# Nanobody mutations against a DUF1840 domain-containing protein

Target, a DUF1840 domain-containing protein from Gammaproteobacteria: MLVTFETQAHANITMFGEVAVTLLKLMGLSGTVPGALLAADVPAALERLRQAVAEQSDVPLDPAREPAAKDTGEERHVSLGHRALPLIKLLEDAAAAGQNVMWDNP

Starting nanobody, numbered sequentially along the chain: EVQLVESGGGLVQPGGSLTLSCAASGFTVSEHIMAWYRQAPGKKRELVAGIDQYGYLSYMDSVKGRFTISRDNAKNSVYLQMNSLRAEDTAVYYCARLKDGGGGGRSYIHWGQGTLVTVSS

Co-folded model of the target and the binder:
């Protein structure tokens, strides 16, 4: 499935459900879809996600990840960190604006 | 203008193989989540396989090990290799592109017209 994160303070961020659930759990949440995070809880969830990403920068999110034979280089970025960055930016904007964050299927 | 053109559907026996192709125009496939969905009669469309802008792959559980999604950026195309086909794989298969909305806006899926896959003895 796909999961879309939304807040009034930022453009939507969509990712695969298994990635989304992994990131939600790193935020200290259950990983249930759909769900919501109240504005008051956003700063703590953001900090948990930042901490987890800093600790796991080279860990792949899914073992089924295909090594792309058509990639132009061997820059294998940390899959967790690379996927988490857009969500971190969304959470930052939501925290600054005092807005809730919600996620559901698109 | 965004277009997604599927091809490669057809009739195949159980245990057979088929390759679906999706030729995209009006956008760059490597910049979006691209996916294959399928819809059997009377059922909801379901995500079969996807590839995101970072090269991360996703498969539904019932097709893992049998289906492979791939992307050819030079041809701006996405493919679904389907092996060990079963009667339950019979459906219309859709190429899909995910378009995220702005703040307060809605994300949506842009659909191709679909290609029919029939698995029957």
């Amino acid at each position: 499935m796909l999961v879309t994160f939304e807040t009034q303070a930022h453009a939507n961020i969509t990712m695969f459900g298994e990635v989304a659930v992994t990131l939600l759990k790193l935020m200290g949440l259950s990983g249930t879809v759909p769900g919501a995070l109240l504005a008051a809880d956003v700063p703590a969830a953001l900090e948990r996600l930042r901490q987890a990403v800093a600790e796991q920068s080279d860990v792949p999110l899914d073992p089924a990840r295909e090594p792309a034979a058509k990639d132009t280089g061997e820059e294998r970025h940390v899959s967790l960190g690379h996927r988490a960055l857009p969500l971190i930016k969304l959470l930052e904007d939501a925290a600054a604006a005092g807005q809730n964050v919600m996620w559901d299927n698109p | 203008e965004v277009q997604l053109v599927e091809s490669g559907g057809g009739l195949v026996q159980p245990g057979g193989s088929l390759t679906l192709s999706c030729a995209a125009s009006g956008f760059t496939v490597s910049e979006h989540i691209m996916a294959w969905y399928r819809q059997a009669p009377g059922k909801k469309r379901e995500l079969v396989a996807g590839i995101d802008q970072y090269g991360y792959l996703s498969y539904m559980d019932s097709v893992k090990g049998r289906f492979t999604i791939s992307r050819d950026n030079a041809k701006n195309s996405v493919y679904l290799q389907m092996n060990s086909l079963r009667a339950e794989d019979t459906a219309v298969y859709y190429c899909a592109r995910l378009k995220d909305g702005g703040g307060g806006g809605r994300s949506y899926i842009h659909w191709g017209q679909g290609t029919l896959v029939t698995v029957s003895s």

All structures and outcomes here are computed rather than measured, with each effect judged by how a predicted interface scores.

## 1. Glycine 101 to threonine, glycine 102 to proline

Mutating the binder's glycine 101 to threonine and glycine 102 to proline is predicted to destabilize the complex greatly. In the starting CDR3, Gly101 forms a backbone hydrogen bond with target Asn12, while Gly102 only grazes target His10, Ala11 and Asn12. The variant has no reliable placement on the target. Both new residues restrict the backbone, so the loop may lose a shape that glycine allows. The starting design remains the baseline.

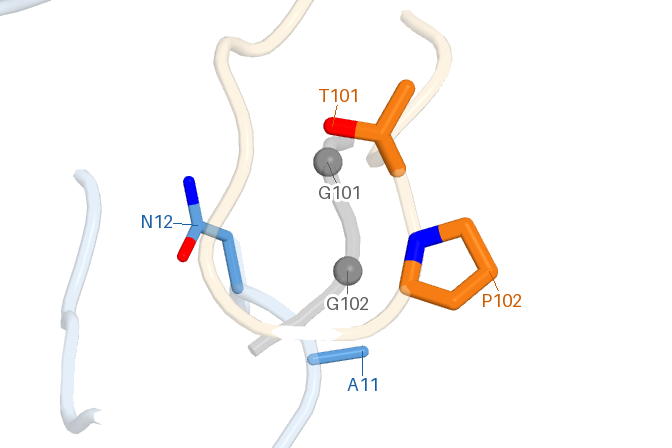
Glycine 101 to threonine and glycine 102 to proline, with old side chains gray, new ones orange, and target Ala11 and Asn12 blue. In every panel, a dashed line is a polar contact in that particular model; the text goes by what most predictions agree on, which may be fewer bonds.

## 2. Serine 58 to methionine, aspartate 100 to threonine

With serine 58 to methionine and aspartate 100 to threonine, the binder is far inferior by the score. In the baseline, CDR2 Ser58 lies against target Phe16 and hydrogen bonds to target Glu18. CDR3 Asp100 rests on target Asn12 and Ile13 and hydrogen bonds to the backbone and side chain of target Thr14. The variant cannot be positioned with confidence, and either mutation could be responsible.

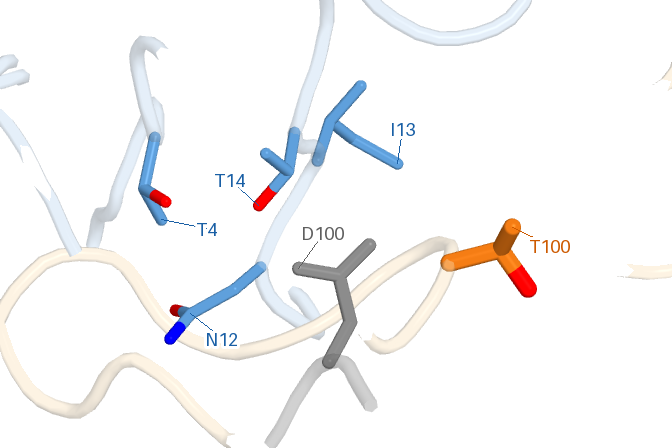
Aspartate 100 to threonine, overlaid on the baseline pose beside target Thr4, Asn12, Ile13 and Thr14.

## 3. Arginine 106 to tyrosine, serine 107 to isoleucine

Changing arginine 106 to tyrosine and serine 107 to isoleucine in CDR3 is predicted to destabilize the complex. Arg106 only brushes target Asn12, and Tyr106 finds no lasting partner. Ile107 touches target Pro106 but lacks the hydroxyl through which Ser107 bonds to Asn12. The binder shifts, separating its Ile33 from target Leu2 and its Leu98 from target Thr14 and Pro106. The new nonpolar contact apparently does not repay these losses.

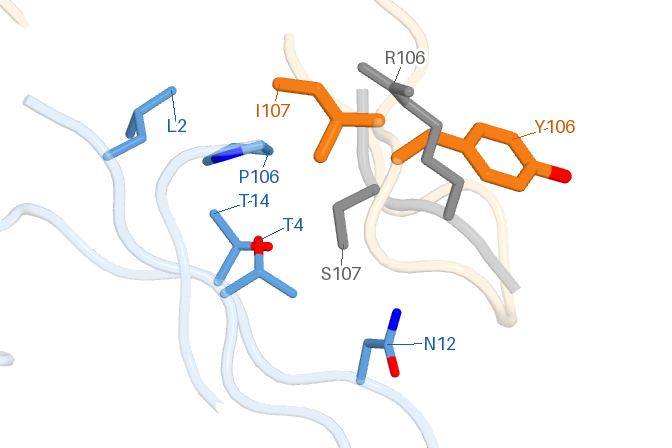
Serine 107 to isoleucine and arginine 106 to tyrosine, with target Leu2, Asn12, Thr14 and Pro106.

## 4. Tyrosine 56 to tryptophan, glycine 103 to alanine

The variant with tyrosine 56 to tryptophan and glycine 103 to alanine is superior by the score and becomes the baseline. In CDR2, Tyr56 contacts target Phe16, Glu18, Val19 and Arg83, whereas Trp56 keeps only the nonpolar Phe16 and Val19. In CDR3, Ala103 settles against target His10, which glycine merely skims. The broader ring may suit the hydrophobic patch and the methyl group may steady the loop, but their effects cannot be separated.

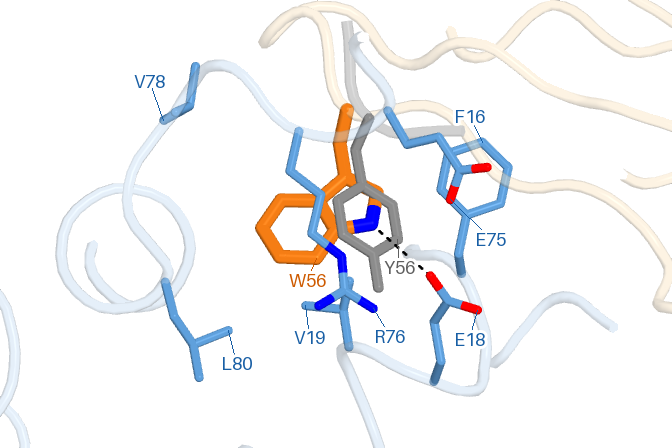
Tyrosine 56 to tryptophan among target residues including Phe16, Glu18, Val19 and Val78.

## 5. Serine 58 to threonine, glycine 104 to asparagine

Together, serine 58 to threonine and glycine 104 to asparagine are predicted to destabilize the complex severely. Binder Thr58 keeps the contact with target Phe16 and restores a hydrogen bond to target Glu18 that the current baseline lacks. Binder Asn104 loses glycine's faint contact with target Thr7 and Gln8. As the binder moves, its Gly105 gains a backbone bond with target Asn12, but its Ile33 and Leu98 leave target Leu2, and Leu98 also leaves target Pro106. Lost hydrophobic packing seems to outweigh the added hydrogen bonds.

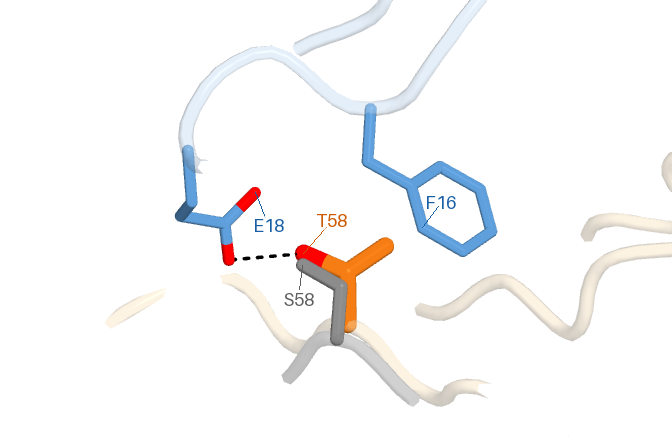
Serine 58 to threonine beside target Phe16 and Glu18.

## 6. Serine 58 to tyrosine, glycine 102 to glutamate

Mutating serine 58 to tyrosine and glycine 102 to glutamate is predicted to stabilize the complex, and both mutations are carried forward. Locally, little changes: binder Tyr58 still meets target Phe16, and binder Glu102 stays at the fringe of target His10, Ala11 and Asn12. The gains lie elsewhere in CDR2. Tyr54 pairs its backbone with that of target Val78, while Trp56 hydrogen bonds to the Val78 backbone and leans on target His77. Tyr58 may help by positioning the nearby tryptophan.

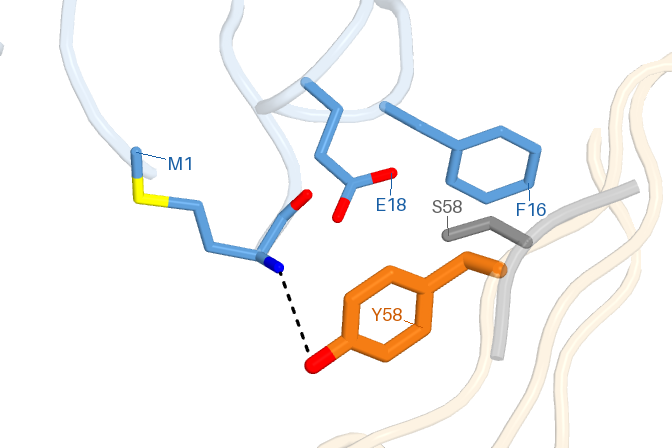
Serine 58 to tyrosine with target Met1, Phe16 and Glu18.

## 7. Aspartate 100 to leucine, glutamate 102 to valine

The CDR3 mutations aspartate 100 to leucine and glutamate 102 to valine leave the binder far inferior by the score. No dependable bound arrangement emerges. Glu102 has only glancing contacts in the baseline, so the likelier cause is the loss of Asp100. Leucine is similar in shape, but its side chain cannot accept hydrogen bonds from target Thr14.

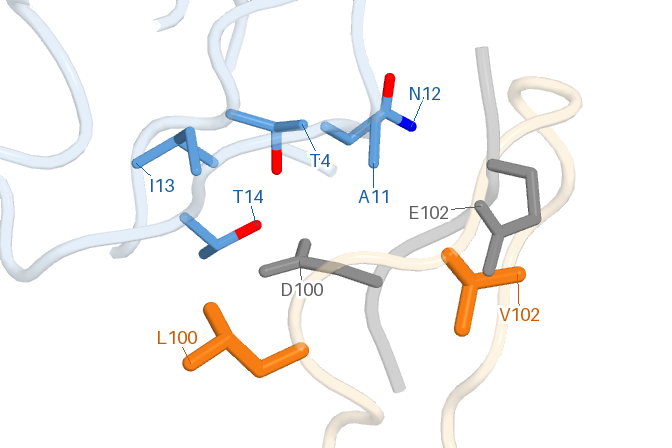
Aspartate 100 to leucine and glutamate 102 to valine, overlaid on the baseline pose near target Ala11, Asn12, Ile13 and Thr14.

## 8. Tryptophan 56 to tyrosine, alanine 103 to aspartate

Changing tryptophan 56 to tyrosine and alanine 103 to aspartate is predicted to destabilize the complex strongly. Binder Tyr56 hydrogen bonds to target Glu18 but gives up tryptophan's contacts with target His77, Val78 and Leu80. Binder Asp103 no longer rests on target His10. In the shifted pose, binder Leu57 reaches target Thr72, while binder Tyr54 and Ser107 lose their hydrogen bonds to target Val78 and Asn12, respectively. Both CDR2 and CDR3 appear to suffer.

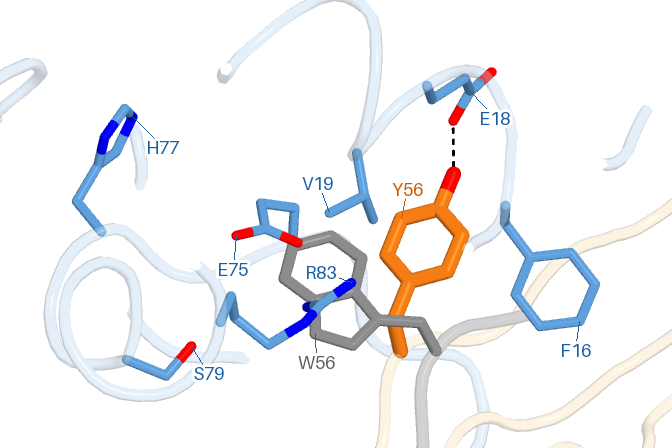
Tryptophan 56 to tyrosine with target Phe16, Glu18, Val19, His77 and Arg83.

## 9. Tyrosine 54 to leucine, aspartate 100 to leucine

By the score, a binder carrying tyrosine 54 to leucine and aspartate 100 to leucine is greatly inferior. Baseline Tyr54 lies against target Val78, Arg83 and Pro86, and baseline Asp100 holds target Thr14. The variant's position is too uncertain to assign contacts. Losing the carboxylate could explain this, although the missing aromatic ring may add to the cost.

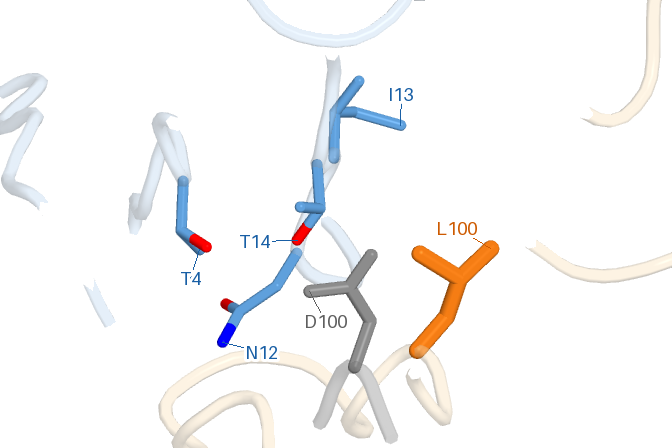
Aspartate 100 to leucine near target Thr4, Asn12, Ile13 and Thr14.

## 10. Isoleucine 33 to tryptophan, arginine 106 to asparagine

Isoleucine 33 to tryptophan, paired with arginine 106 to asparagine, is predicted to destabilize the complex sharply. Ile33 in CDR1 fits against target Leu2, Thr14 and Phe16, all in strands, whereas binder Arg106 hardly engages the target. The variant yields no trustworthy pose. Tryptophan is plausibly too bulky for the space that isoleucine fills.

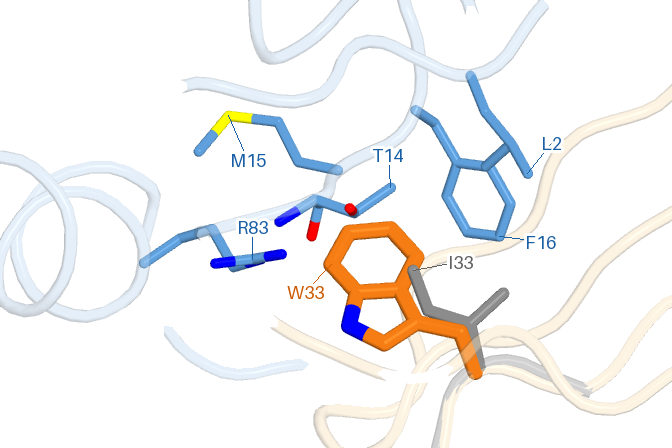
Isoleucine 33 to tryptophan, overlaid on the baseline pose with target Leu2, Thr14 and Phe16.

## 11. Aspartate 52 to asparagine, tyrosine 58 to isoleucine

Combining aspartate 52 to asparagine with tyrosine 58 to isoleucine gives a variant that is far inferior by the score. Both CDR2 positions still touch target Phe16, but neutral Asn52 cannot keep the salt bridge to target Arg83. The binder shifts, and its Tyr54 comes away from target Val78 and Arg83. Asparagine nearly matches aspartate in size, which suggests that the charge matters, though Ile58 may also contribute.

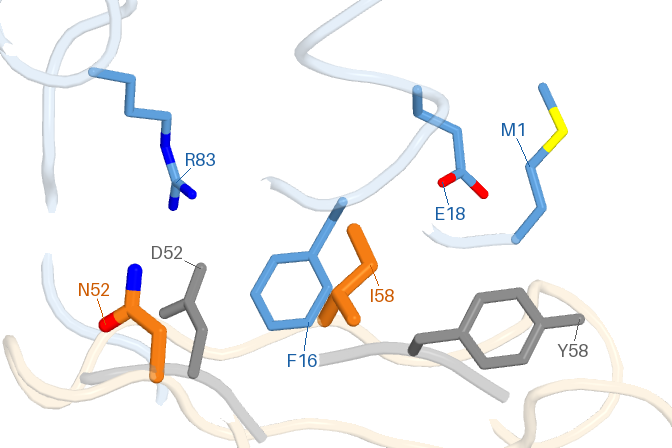
Tyrosine 58 to isoleucine and aspartate 52 to asparagine, with target Met1, Phe16, Glu18 and Arg83.

## 12. Aspartate 100 to threonine, glycine 104 to tyrosine

In CDR3, aspartate 100 to threonine and glycine 104 to tyrosine are predicted to destabilize the complex greatly. Gly104 only skirts target Thr7 and Gln8, while Asp100 sits closely on target Asn12, Ile13 and Thr14. As with the earlier replacements of Asp100, the binder cannot be placed reliably. Threonine's hydroxyl seems a poor substitute for a carboxylate, although the accompanying mutation prevents a clean test.

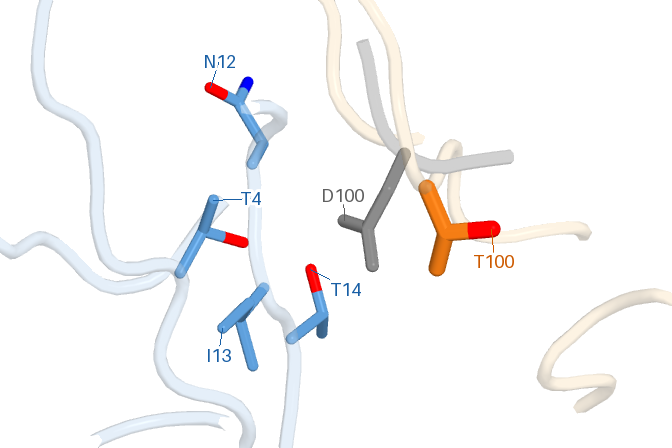
Aspartate 100 to threonine beside target Thr4, Asn12, Ile13 and Thr14.

## 13. Aspartate 52 to serine, tyrosine 58 to valine

With aspartate 52 to serine and tyrosine 58 to valine, the binder is inferior by a wide margin in the score. The smaller side chains still reach target Phe16, but the salt bridge to target Arg83 disappears. The pose changes, and binder Tyr54 again detaches from target Val78 and Arg83. The resemblance to variant 11 suggests that touching Phe16 is not enough to hold CDR2 in place.

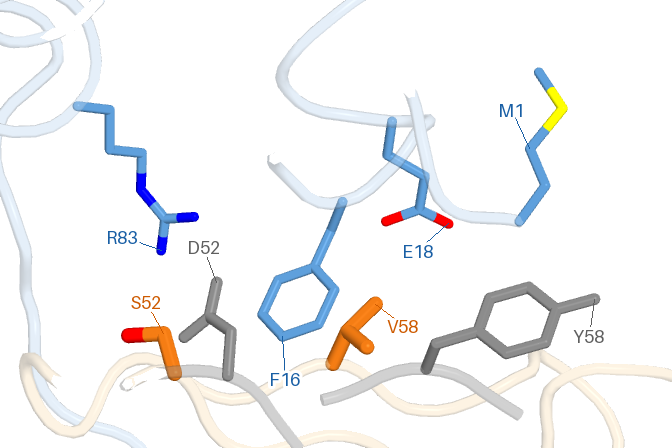
Aspartate 52 to serine and tyrosine 58 to valine, with target Met1, Phe16, Glu18 and Arg83.

## 14. Glutamine 53 to glutamate, isoleucine 109 to phenylalanine

Mutating glutamine 53 to glutamate and isoleucine 109 to phenylalanine is predicted to stabilize the complex, making this variant the baseline. CDR2 position 53 has no persistent target contact before or after. In CDR3, Phe109 reaches target Leu2, which Ile109 does not. Extra hydrophobic coverage is the visible explanation, though a longer-range effect of the new charge remains possible.

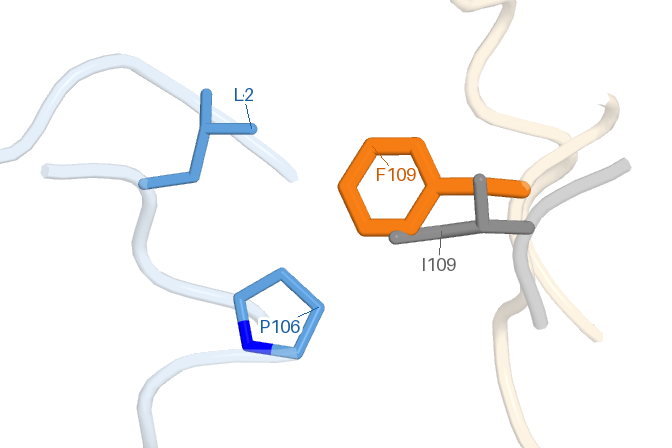
Isoleucine 109 to phenylalanine with target Leu2 and Pro106.

## 15. Tryptophan 56 to tyrosine, phenylalanine 109 to leucine

The variant with tryptophan 56 to tyrosine and phenylalanine 109 to leucine is inferior by the score. Baseline Trp56 contacts target Val19, His77, Leu80 and Arg83 and bonds to the target's Val78 backbone. Tyr56 instead sits on target Phe16 and Val19 and bonds to target Glu18. Binder Tyr54 loses its backbone bond to Val78 and its contact with target Pro86, and binder Leu109 falls short of target Leu2. Both smaller side chains may contribute to the decline.

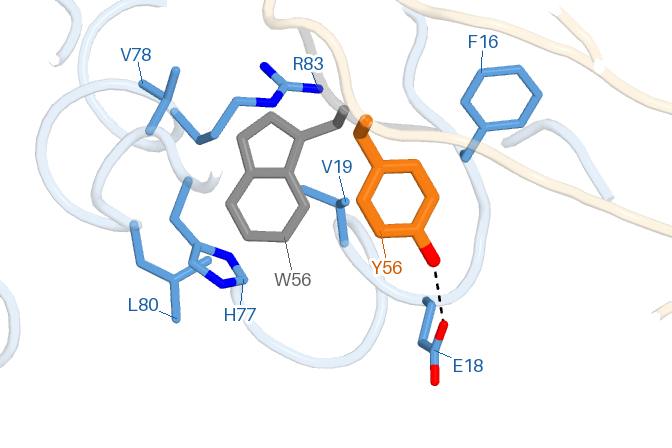
Tryptophan 56 to tyrosine among target Phe16, Glu18, Val19, His77, Val78, Leu80 and Arg83.

## 16. Tryptophan 56 to tyrosine, alanine 103 to tyrosine

Changing tryptophan 56 to tyrosine and alanine 103 to tyrosine is predicted to destabilize the complex. Binder Tyr103 keeps the contact with target His10 and adds target Ala9. However, binder Tyr56 again bonds to target Glu18 in place of Val78, and binder Tyr54 suffers the same losses as in variant 15. The recurring pattern suggests that tryptophan helps hold CDR2 against the target loop around Val78.

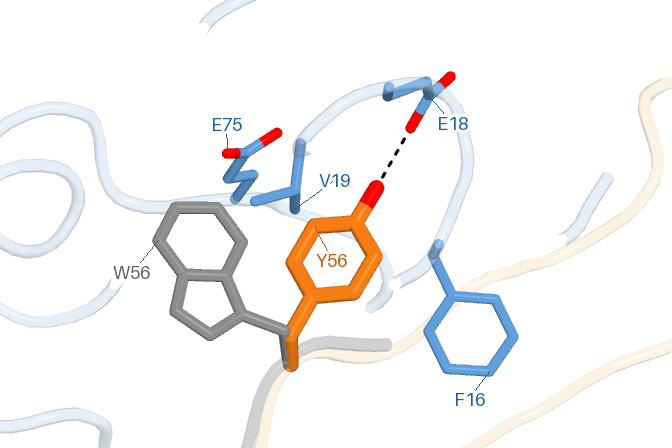
Tryptophan 56 to tyrosine near target Phe16, Glu18, Val19 and Glu75, with the baseline binder overlaid on the new pose.

## Final design and what the target favors

The best design is variant 14, which is far superior to the start by the score and has a confidently predicted interface: EVQLVESGGGLVQPGGSLTLSCAASGFTVSEHIMAWYRQAPGKKRELVAGIDEYGWLYYMDSVKGRFTISRDNAKNSVYLQMNSLRAEDTAVYYCARLKDGEAGGRSYFHWGQGTLVTVSS

It carries glutamine 53 to glutamate, tyrosine 56 to tryptophan, serine 58 to tyrosine, glycine 102 to glutamate, glycine 103 to alanine and isoleucine 109 to phenylalanine.

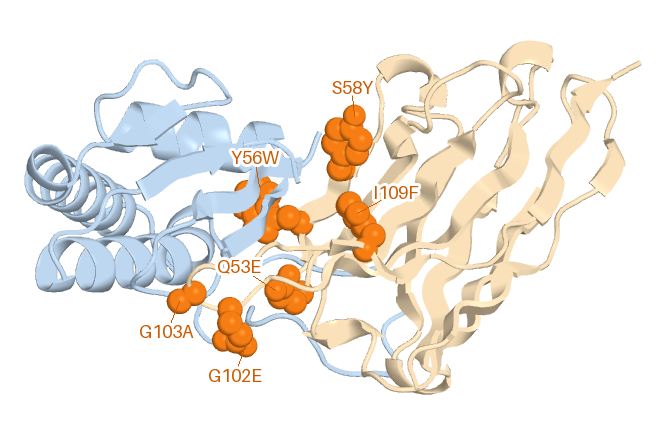
The final complex, with the target pale blue, the binder pale orange and side chains that differ from the start as orange spheres.

Because the mutations come in pairs, preferences at single positions are inferences. The predictions favor aspartate at binder position 100, hydrogen bonded to target Thr14, and at position 52, paired with target Arg83. They also favor an aromatic CDR2, with Tyr54 and Trp56 bonded to the target's Val78 backbone and Tyr58 on target Phe16. On the target's strands, a compact binder Ile33 fits against Leu2, Thr14 and Phe16, and binder Phe109 adds coverage of Leu2.

Around this core, binder Gly101, Gly105 and Ser107 hydrogen bond to target Asn12, and binder Ala103 rests on target His10. Framework Leu47 meets target Met1 and framework Arg71 forms a salt bridge with target Glu75, though neither is tested by mutation.

The predictions argue against neutralizing either aspartate, crowding position 33 with tryptophan, returning position 56 to tyrosine, placing a β-branched residue at 58, or stiffening positions 101 and 102 with threonine and proline. They also disfavor gaining a hydrogen bond to target Glu18 at the expense of packing on target Leu2 or bonding to the target's Val78 backbone.